User: What surface does this 79-residue minibinder cover on its target, pre-mRNA-splicing factor 38 from Pleistophoridae?

Target: MLIYRLFSNPIKEKIFKSPYFKEIRTYDLNQTITEAQQLSSIGSLVYGSPHQFICLLQKLESLNIGDSIILEKYHEALKGDNSSFVMFFVFYIRMTVRMKGDFEEIRRNLCSDESLINIIDENNEHYTITIKEMLNMLKNDRYVLGIFMKNV

Starting binder: SEEEEEEEEIEEALLKEAEKAEKIVDAALKKAEEKLNEKNSGDSEEAEAAREERRKAFRILRHRLNNKIYDALEEAFNQ

The predicted pose of the binder on its target:
Amino acid sequence: MLIYRLFSNPIKEKIFKSPYFKEIRTYDLNQTITEAQQLSSIGSLVYGSPHQFICLLQKLESLNIGDSIILEKYHEALKGDNSSFVMFFVFYIRMTVRMKGDFEEIRRNLCSDESLINIIDENNEHYTITIKEMLNMLKNDRYVLGIFMKNV
Amino acid sequence: SEEEEEEEEIEEALLKEAEKAEKIVDAALKKAEEKLNEKNSGDSEEAEAAREERRKAFRILRHRLNNKIYDALEEAFNQ
Repeated sequence: MLIYRLFSNPIKEKIFKSPYFKEIRTYDLNQTITEAQQLSSIGSLVYGSPHQFICLLQKLESLNIGDSIILEKYHEALKGDNSSFVMFFVFYIRMTVRMKGDFEEIRRNLCSDESLINIIDENNEHYTITIKEMLNMLKNDRYVLGIFMKNV
Repeated sequence: SEEEEEEEEIEEALLKEAEKAEKIVDAALKKAEEKLNEKNSGDSEEAEAAREERRKAFRILRHRLNNKIYDALEEAFNQ
């Protein structure tokens, strides 16, 4: 089985066509992280249009960043208080097959974290869940926030 | 390889069918929620609380149904 890329082709096409992704297409790692630090919510498709969250995840994948650097940036994000920015790295790590062990460590470290994550659903409605709840979903469910979580 | 490309095409076709099913479920649930919310119309705190609880219940139901769809997709692909 080929290593599954983060997003399926139908989702990637929507991301690549979005004005936001065209704007960030040429960003380097630091610019991508700076944008991710501005996240106030997470989501996938909102009325069929891609949320900045998945656009930035696709951008991060395209940069082919080494795993140790991703983990360093994740740990830096943990020092702040922006749950959406923390989730940016958590989703990337969960969706990156070779980082399965790192995801399990994140689960152990954050399993009791009740910090709130702001979510925008496909109908542009806002709600919150805790980091603890999100990690349980990312571990146990195949479909999280409209994103297919392929097990390899 | 040609086998890898063939598997990718099959997976993509299955994902498109799952996406169609997901849209049908979403539309049906949205319609049902709107209809039930008519019983709790208005601006009172009681009505708003009832609609909020229903929204939470429907979000949970949609999450579970969508996971059933994608579990079935994964089973079909790995046969």

Reply: It covers a patch of loops bordered by helix and strand. The binder's first helix runs past target Arg5, Asn9, Pro10 and Lys14. Its second meets the target's acidic Asp121, Glu122 and Glu125, and a loop bearing Asp141, Arg142, Tyr143 and Phe148. Every structure and binding outcome here comes from computation rather than experiment.

User: Call the best design so far the baseline. Round 1 makes two binder mutations, Glu4→Ser and Asn67→Lys. Glu4 has no steady partner, while Asn67, on the second helix, rests against target Asp141 and Tyr143 and hydrogen-bonds to the backbone of Arg142 and Tyr143. True or false: the pair would favor binding.

Reply: False; it is predicted to disfavor binding. Neither new residue can be placed reliably. Losing asparagine's backbone bonds is a plausible cause, though the two mutations cannot be separated.

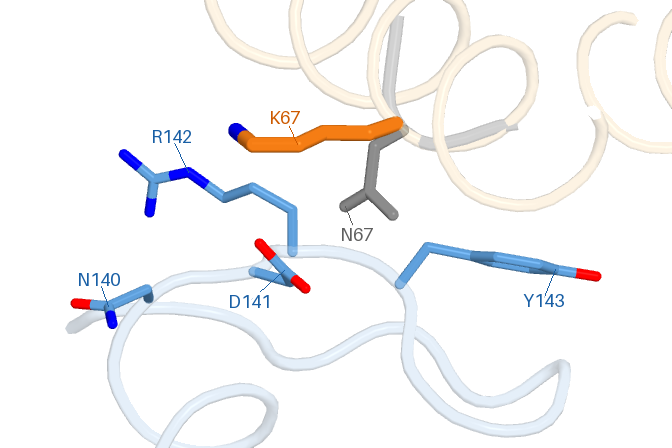
Binder Asn67→Lys laid onto the earlier pose, with the old side chain gray, the new one orange, and target Asn140, Asp141, Arg142 and Tyr143 blue. These views use one predicted model apiece and draw its polar contacts as dashes; the description keeps to bonds found in a majority of the models.

User: Binder Glu8, on the first helix, forms a salt bridge with target Arg5. What verdict would you give Glu8→His?

Reply: Neutral; predicted binding is flat. Histidine finds no lasting partner, which suggests that this bridge contributes little.

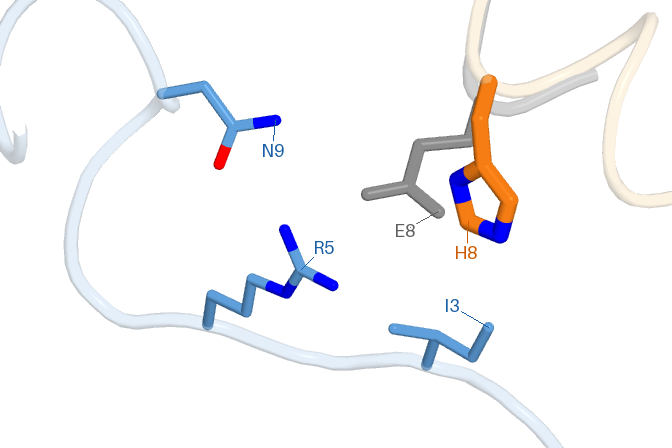
Binder Glu8→His beside target Ile3, Arg5 and Asn9.

User: Binder Lys30, on the first helix, touches and hydrogen-bonds to target Asn123. What does Lys30→Met do to affinity?

Reply: It leaves predicted affinity about the same. Methionine's position is uncertain, but it cannot donate lysine's hydrogen bond, so that bond seems dispensable.

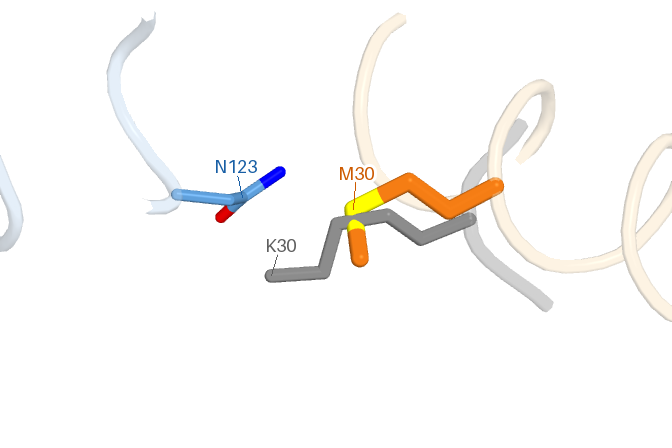
Binder Lys30→Met beside target Asn123.

User: Round 4 pairs Glu4→Gln with Arg62→Tyr. Glu4 has no stable contact, and Arg62, on the second helix, bridges to target Asp121 and Glu122. Could these give a tighter hold?

Reply: No, a looser hold is predicted, with no dependable picture of the new contacts. Removing a positive charge beside two acids may be responsible, although position 4 changes too.

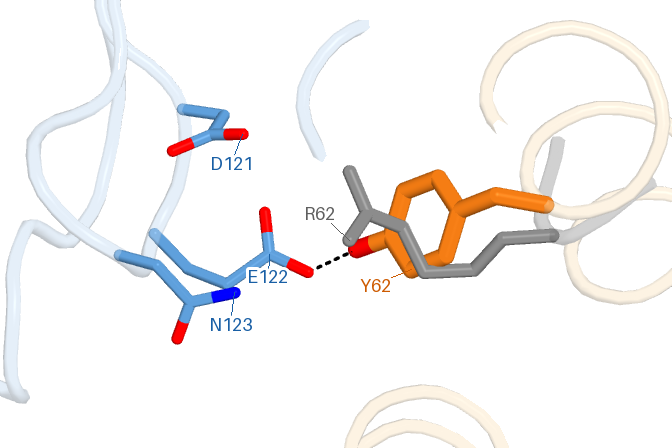
Binder Arg62→Tyr near target Asp121, Glu122 and Asn123.

User: Round 5 makes Asn67→Phe and Tyr70→Phe. Asn67 bonds to the target loop's backbone, and Tyr70 lies against target Tyr143 and Phe148. True or false: these would favor binding over the baseline.

Reply: False; binding is expected to suffer. Where the rings settle is unclear. Phenylalanine cannot reproduce asparagine's side-chain hydrogen bonds, but the lost tyrosine hydroxyl could also matter.

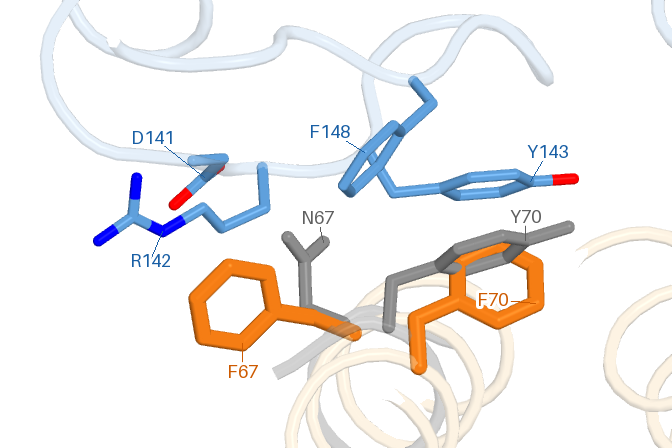
Binder Asn67→Phe and Tyr70→Phe laid onto the earlier pose, with target Asp141, Arg142, Tyr143 and Phe148.

User: Binder Arg55, on the second helix, pairs with target Glu125, and Asn67 holds that same loop. What is your verdict on Arg55→Pro with Asn67→Gln?

Reply: Unfavorable; computed binding goes down, and no trustworthy arrangement emerges. Proline may disturb the helix, and glutamine may carry its amide too far to meet the target's backbone.

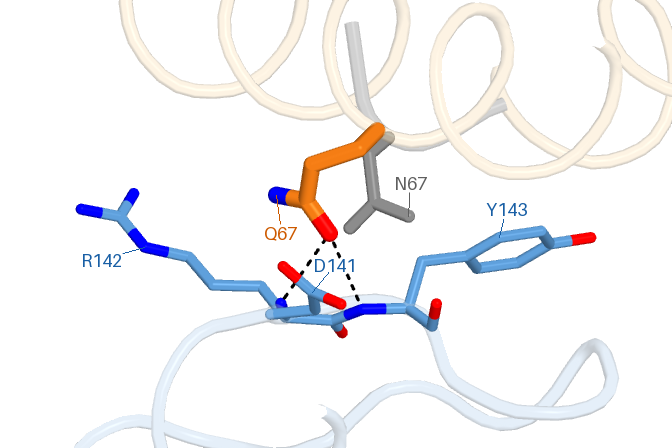
Binder Asn67→Gln beside target Asp141, Arg142 and Tyr143.

User: Round 7 returns to binder Glu8 and its bridge to target Arg5. How does Glu8→Asp affect affinity?

Reply: Modelled affinity hardly moves, so the starting design remains the baseline. The shorter acid makes no steady contact, again suggesting that the bridge is expendable.

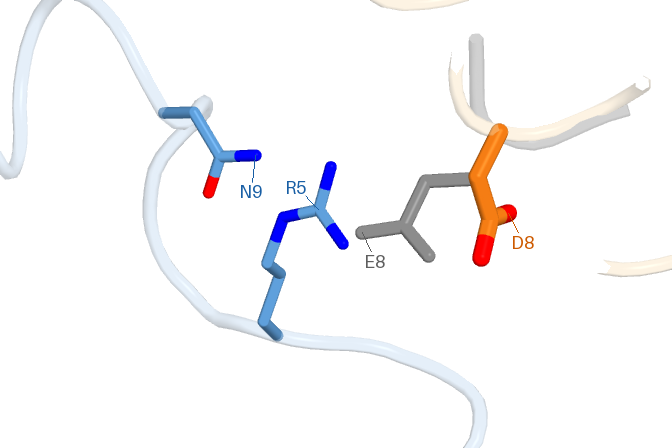
Binder Glu8→Asp near target Arg5 and Asn9.

User: Binder Tyr70 sits against target Tyr143 and Phe148. Could Tyr70→Met tighten the hold?

Reply: Yes, a tighter hold is predicted, and this becomes the baseline. Methionine touches the same two rings, and binder Leu15 now reaches target Phe148. A like-charge approach between binder Lys23 and target Lys14 disappears, as does binder Phe77's contact with target Met1. A flexible nonpolar chain may let the helices settle better against the rings.

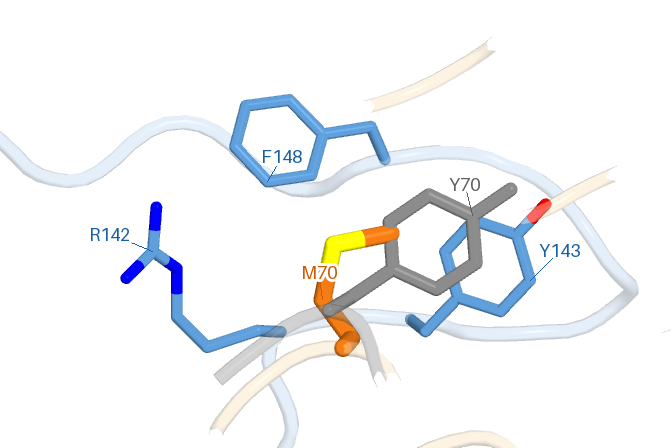
Binder Tyr70→Met with target Arg142, Tyr143 and Phe148.

User: Round 9 combines Glu12→Phe and Arg59→Lys. Glu12, on the first helix, bridges to target Arg5, hydrogen-bonds to Asn9 and touches Pro10. Arg59, on the second, leans on target Tyr127. True or false: the pair would favor binding.

Reply: False; predicted binding is essentially unaffected, and neither is kept. Phe12 retains only target Pro10, while Lys59 keeps target Tyr127 and adds bridges to Asp121 and Glu125. Elsewhere, binder Glu19 loses its bridge to target Lys14. Gains and losses may cancel.

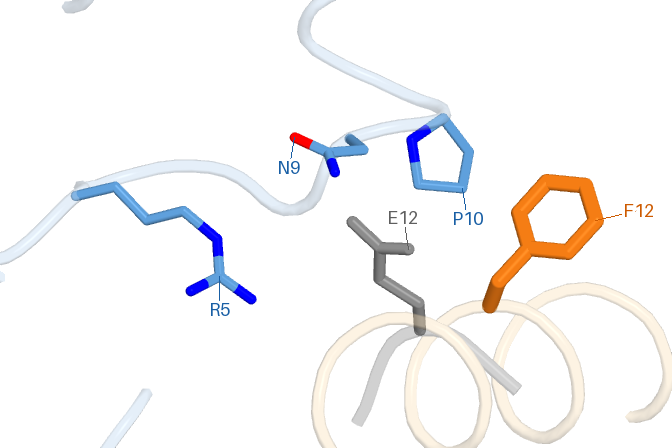
Binder Glu12→Phe near target Arg5, Asn9 and Pro10.

User: In the baseline, binder Glu12 still meets target Arg5, Asn9 and Pro10, and binder Glu19 pairs with target Lys14. How would you judge Glu12→Trp with Glu19→Ile?

Reply: Very unfavorable; predicted binding falls sharply. The new contacts cannot be assigned. Tryptophan may be too bulky here, or replacing both acids may cost too many polar contacts at once.

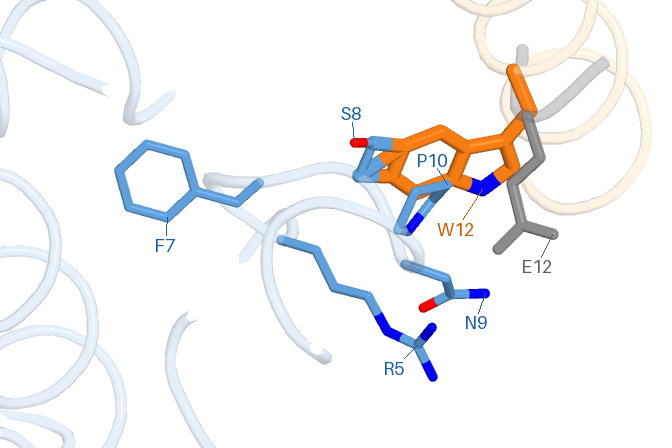
Binder Glu12→Trp with target Arg5, Ser8, Asn9 and Pro10.

User: Binder Arg55 bridges to target Glu125, and binder His63, two turns along, touches and hydrogen-bonds to target Asp141. What do Arg55→Met and His63→Ile do to affinity?

Reply: They greatly reduce predicted affinity and leave the geometry uncertain. Both put nonpolar groups where target acids had polar partners, a likely cost, though neither can be blamed individually.

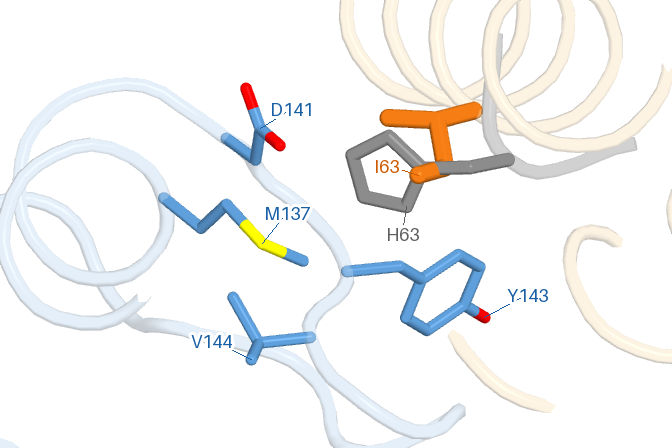
Binder His63→Ile among target Met137, Asp141, Tyr143 and Val144.

User: Binder Glu74, late in the second helix, bridges to target Arg142 and touches Phe148. Could Glu74→Met strengthen the hold?

Reply: No, the modelled hold stays similar, and the baseline stands. Methionine lies against both target residues, while binder Asp71 picks up a bridge to target Arg142, perhaps compensating.

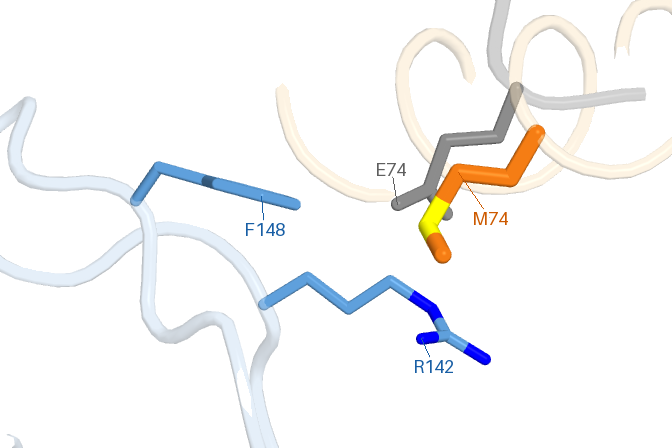
Binder Glu74→Met beside target Arg142 and Phe148.

User: Round 13 makes Arg59→Lys and Arg62→Lys. Arg59 rests on target Tyr127, and Arg62 now only grazes target Asp121. True or false: these would favor binding.

Reply: True, by the prediction, and both join the baseline. Lys59 bridges to target Asp121 and Glu125 while keeping Tyr127, and Lys62 bridges to target Asp121 and Glu122. The charge is unchanged, so lysine's compact tip may fit this acidic cluster better. Neither mutation is tested alone.

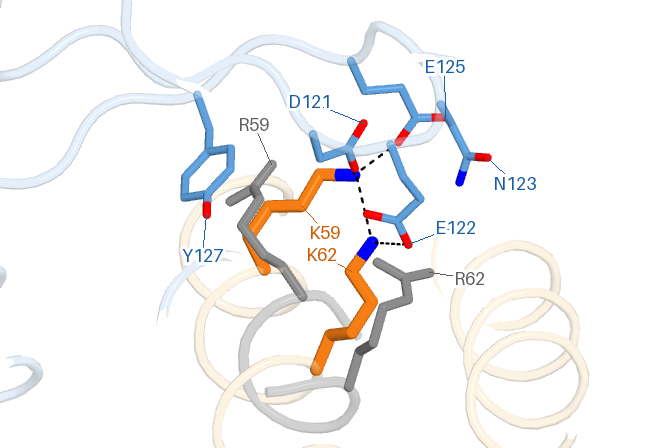
Binder Arg59→Lys and Arg62→Lys with target Asp121, Glu122, Glu125 and Tyr127.

User: Binder Asp71 has no consistent target partner in this baseline. What verdict does Asp71→Arg get?

Reply: Neutral; computed binding is level, and the mutation is dropped. Arginine finds no partner either, which probably explains why reversing the charge matters so little.

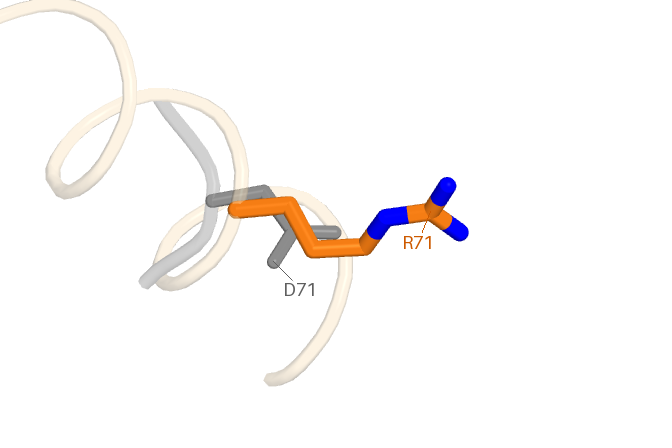
Binder Asp71→Arg, with no target residue near enough to draw.

User: Binder Glu11, on the first helix, touches target Phe148 and forms a salt bridge with Lys150. What does Glu11→Trp do to affinity?

Reply: It lowers expected affinity. Tryptophan spreads across target Phe148, Met149 and Lys150, but the bridge is gone, and binder Lys62 loses its bridge to target Asp121. The added packing apparently fails to repay the lost charge pairing.

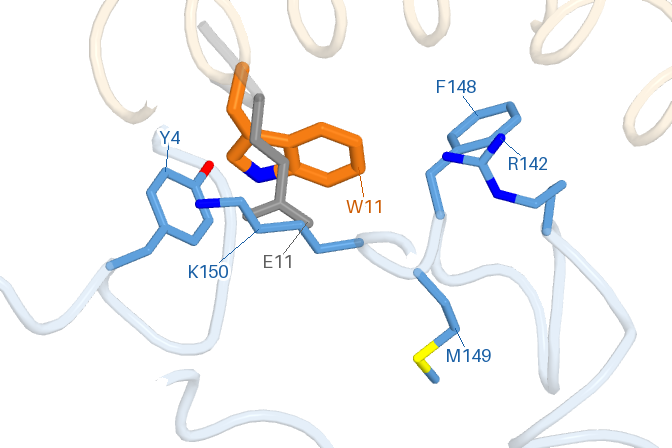
Binder Glu11→Trp, with the old binder laid onto the new pose, near target Phe148, Met149 and Lys150.

User: Binder Leu15, on the first helix, nestles against target Tyr143 and Phe148. Could Leu15→Gln give a tighter hold?

Reply: Yes, a much tighter hold is predicted, making this the baseline. Glutamine lies against target Pro10 and Ile11 and hydrogen-bonds to the backbone of Gly146, while binder Ala18 now meets the two target rings. The amide probably satisfies a backbone group that leucine cannot, without leaving the rings uncovered.

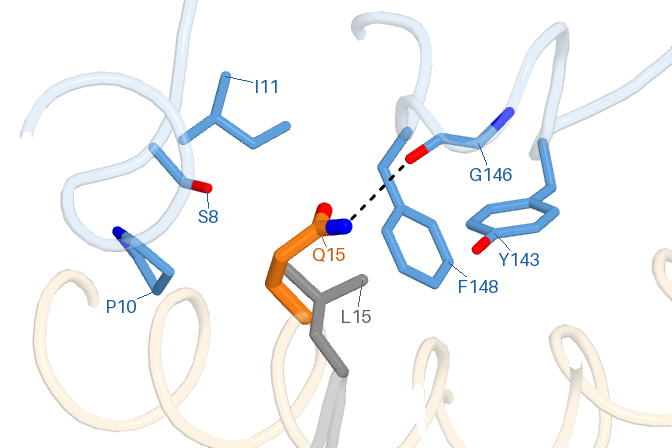
Binder Leu15→Gln among target Pro10, Ile11, Tyr143, Gly146 and Phe148.

User: Binder Glu22, further along that helix, touches and hydrogen-bonds to target Tyr143 but sits near the like charge of target Glu122. True or false: Glu22→Lys would favor binding.

Reply: False; it is predicted to disfavor binding strongly. Lysine makes no stable contact, and binder Gln15 loses target Pro10, Ile11 and Gly146. Contact with target Tyr143 may help seat this helix, outweighing any relief of repulsion.

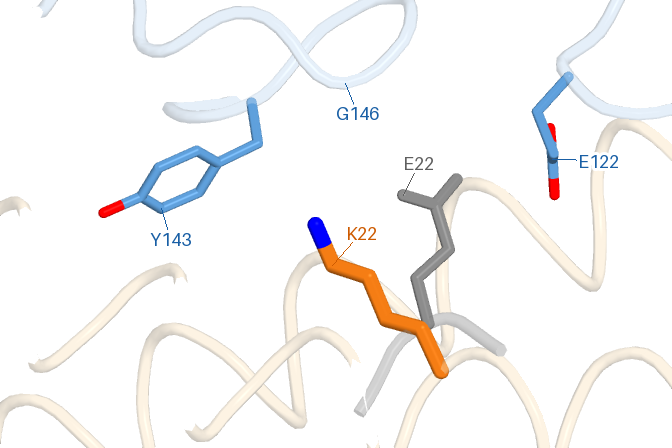
Binder Glu22→Lys near target Glu122, Tyr143 and Gly146.

User: Binder Glu12 now touches target Pro10 and lies near the like-charged target Glu13, while binder Glu74 bridges to target Arg142. What is the verdict on Glu12→Asp with Glu74→Tyr?

Reply: Favorable; predicted binding goes up, and both enter the baseline. Asp12 bridges to target Arg5, hydrogen-bonds to Asn9's side chain and backbone, and keeps Pro10. Tyr74 rests on target Arg142. Binder Glu4, Glu7 and Glu8 also gain contacts near the target's N-terminus. The shorter acid may draw the first helix closer, but tyrosine could share the credit.

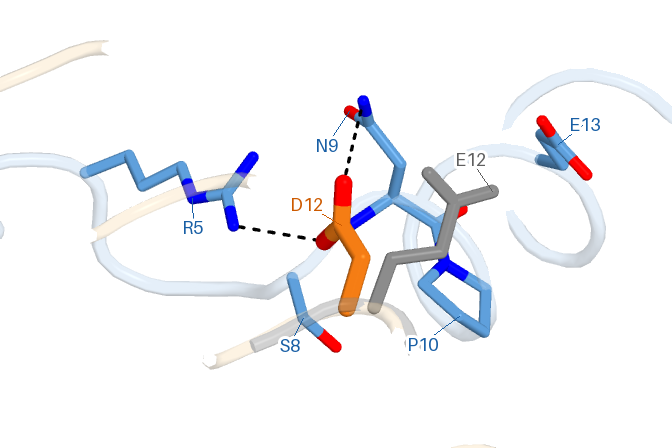
Binder Glu12→Asp with target Arg5, Asn9, Pro10 and Glu13.

User: Binder Lys16 touches target Pro10, and binder Glu22 still contacts and hydrogen-bonds to target Tyr143, near Glu122. What do Lys16→Met and Glu22→Val do to affinity?

Reply: They leave computed affinity much as it is, so neither is kept. Met16 stays on target Pro10. Val22 stays on target Tyr143, shedding both the hydrogen bond and the repulsion. Set beside the lysine result, this suggests that packing matters most at position 22.

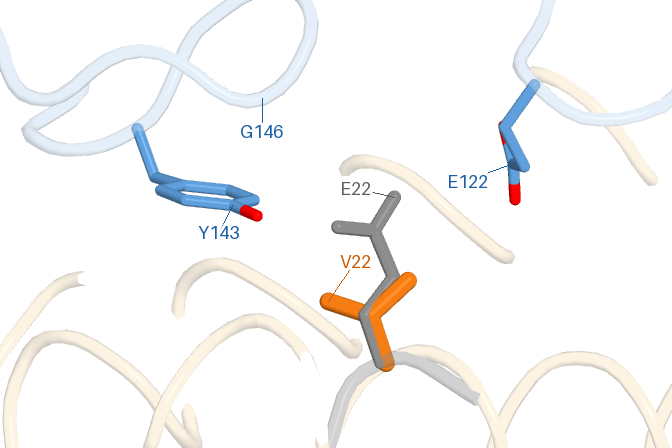
Binder Glu22→Val near target Glu122, Tyr143 and Gly146.

User: Which design comes out best overall?

Reply: The round 18 design, which is predicted to bind far better than the start. It carries Glu12→Asp, Leu15→Gln, Arg59→Lys, Arg62→Lys, Tyr70→Met and Glu74→Tyr.

Final binder: SEEEEEEEEIEDALQKEAEKAEKIVDAALKKAEEKLNEKNSGDSEEAEAAREERRKAFKILKHRLNNKIMDALYEAFNQ

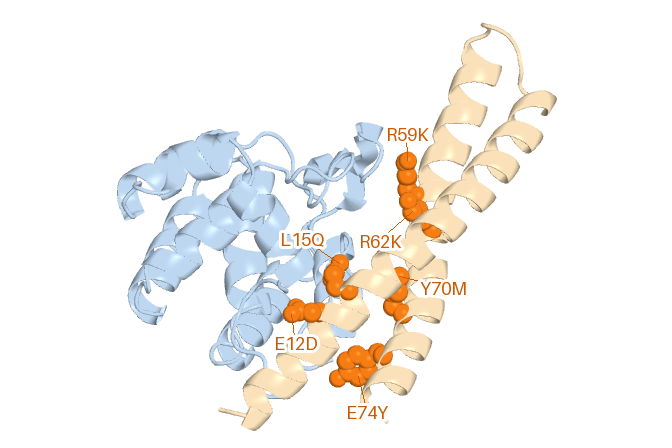
The whole final complex, with the target pale blue, the binder pale orange and the side chains that differ from the start as orange spheres.

User: What does this target want from a binder?

Reply: The predictions favor close packing around target Tyr143 and Phe148, with hydrogen bonds to the nearby backbone. The clearest evidence supports glutamine's amide at binder position 15 and a flexible methionine at 70. Position 22 appears to need a side chain that stays against target Tyr143, as glutamate and valine do.

Around that center, they favor complementary polar groups: lysines at 59 and 62 facing the target's acidic cluster, glutamate at 11 facing target Lys150, and a short acid at 12 facing target Arg5 and Asn9, tested together with tyrosine at 74. Binder His63 and Asn67 look worth keeping for their hydrogen bonds, although they are only ever replaced alongside another mutation. Positions 8, 30 and 71 tolerate the substitutions tried.

The predictions argue against lysine at 22 and tryptophan at 11. They also disfavor stripping polar partners in pairs, at 12 and 19 or at 55 and 63, so nonpolar bulk looks like an unreliable substitute for well-placed charges and hydrogen bonds on this surface.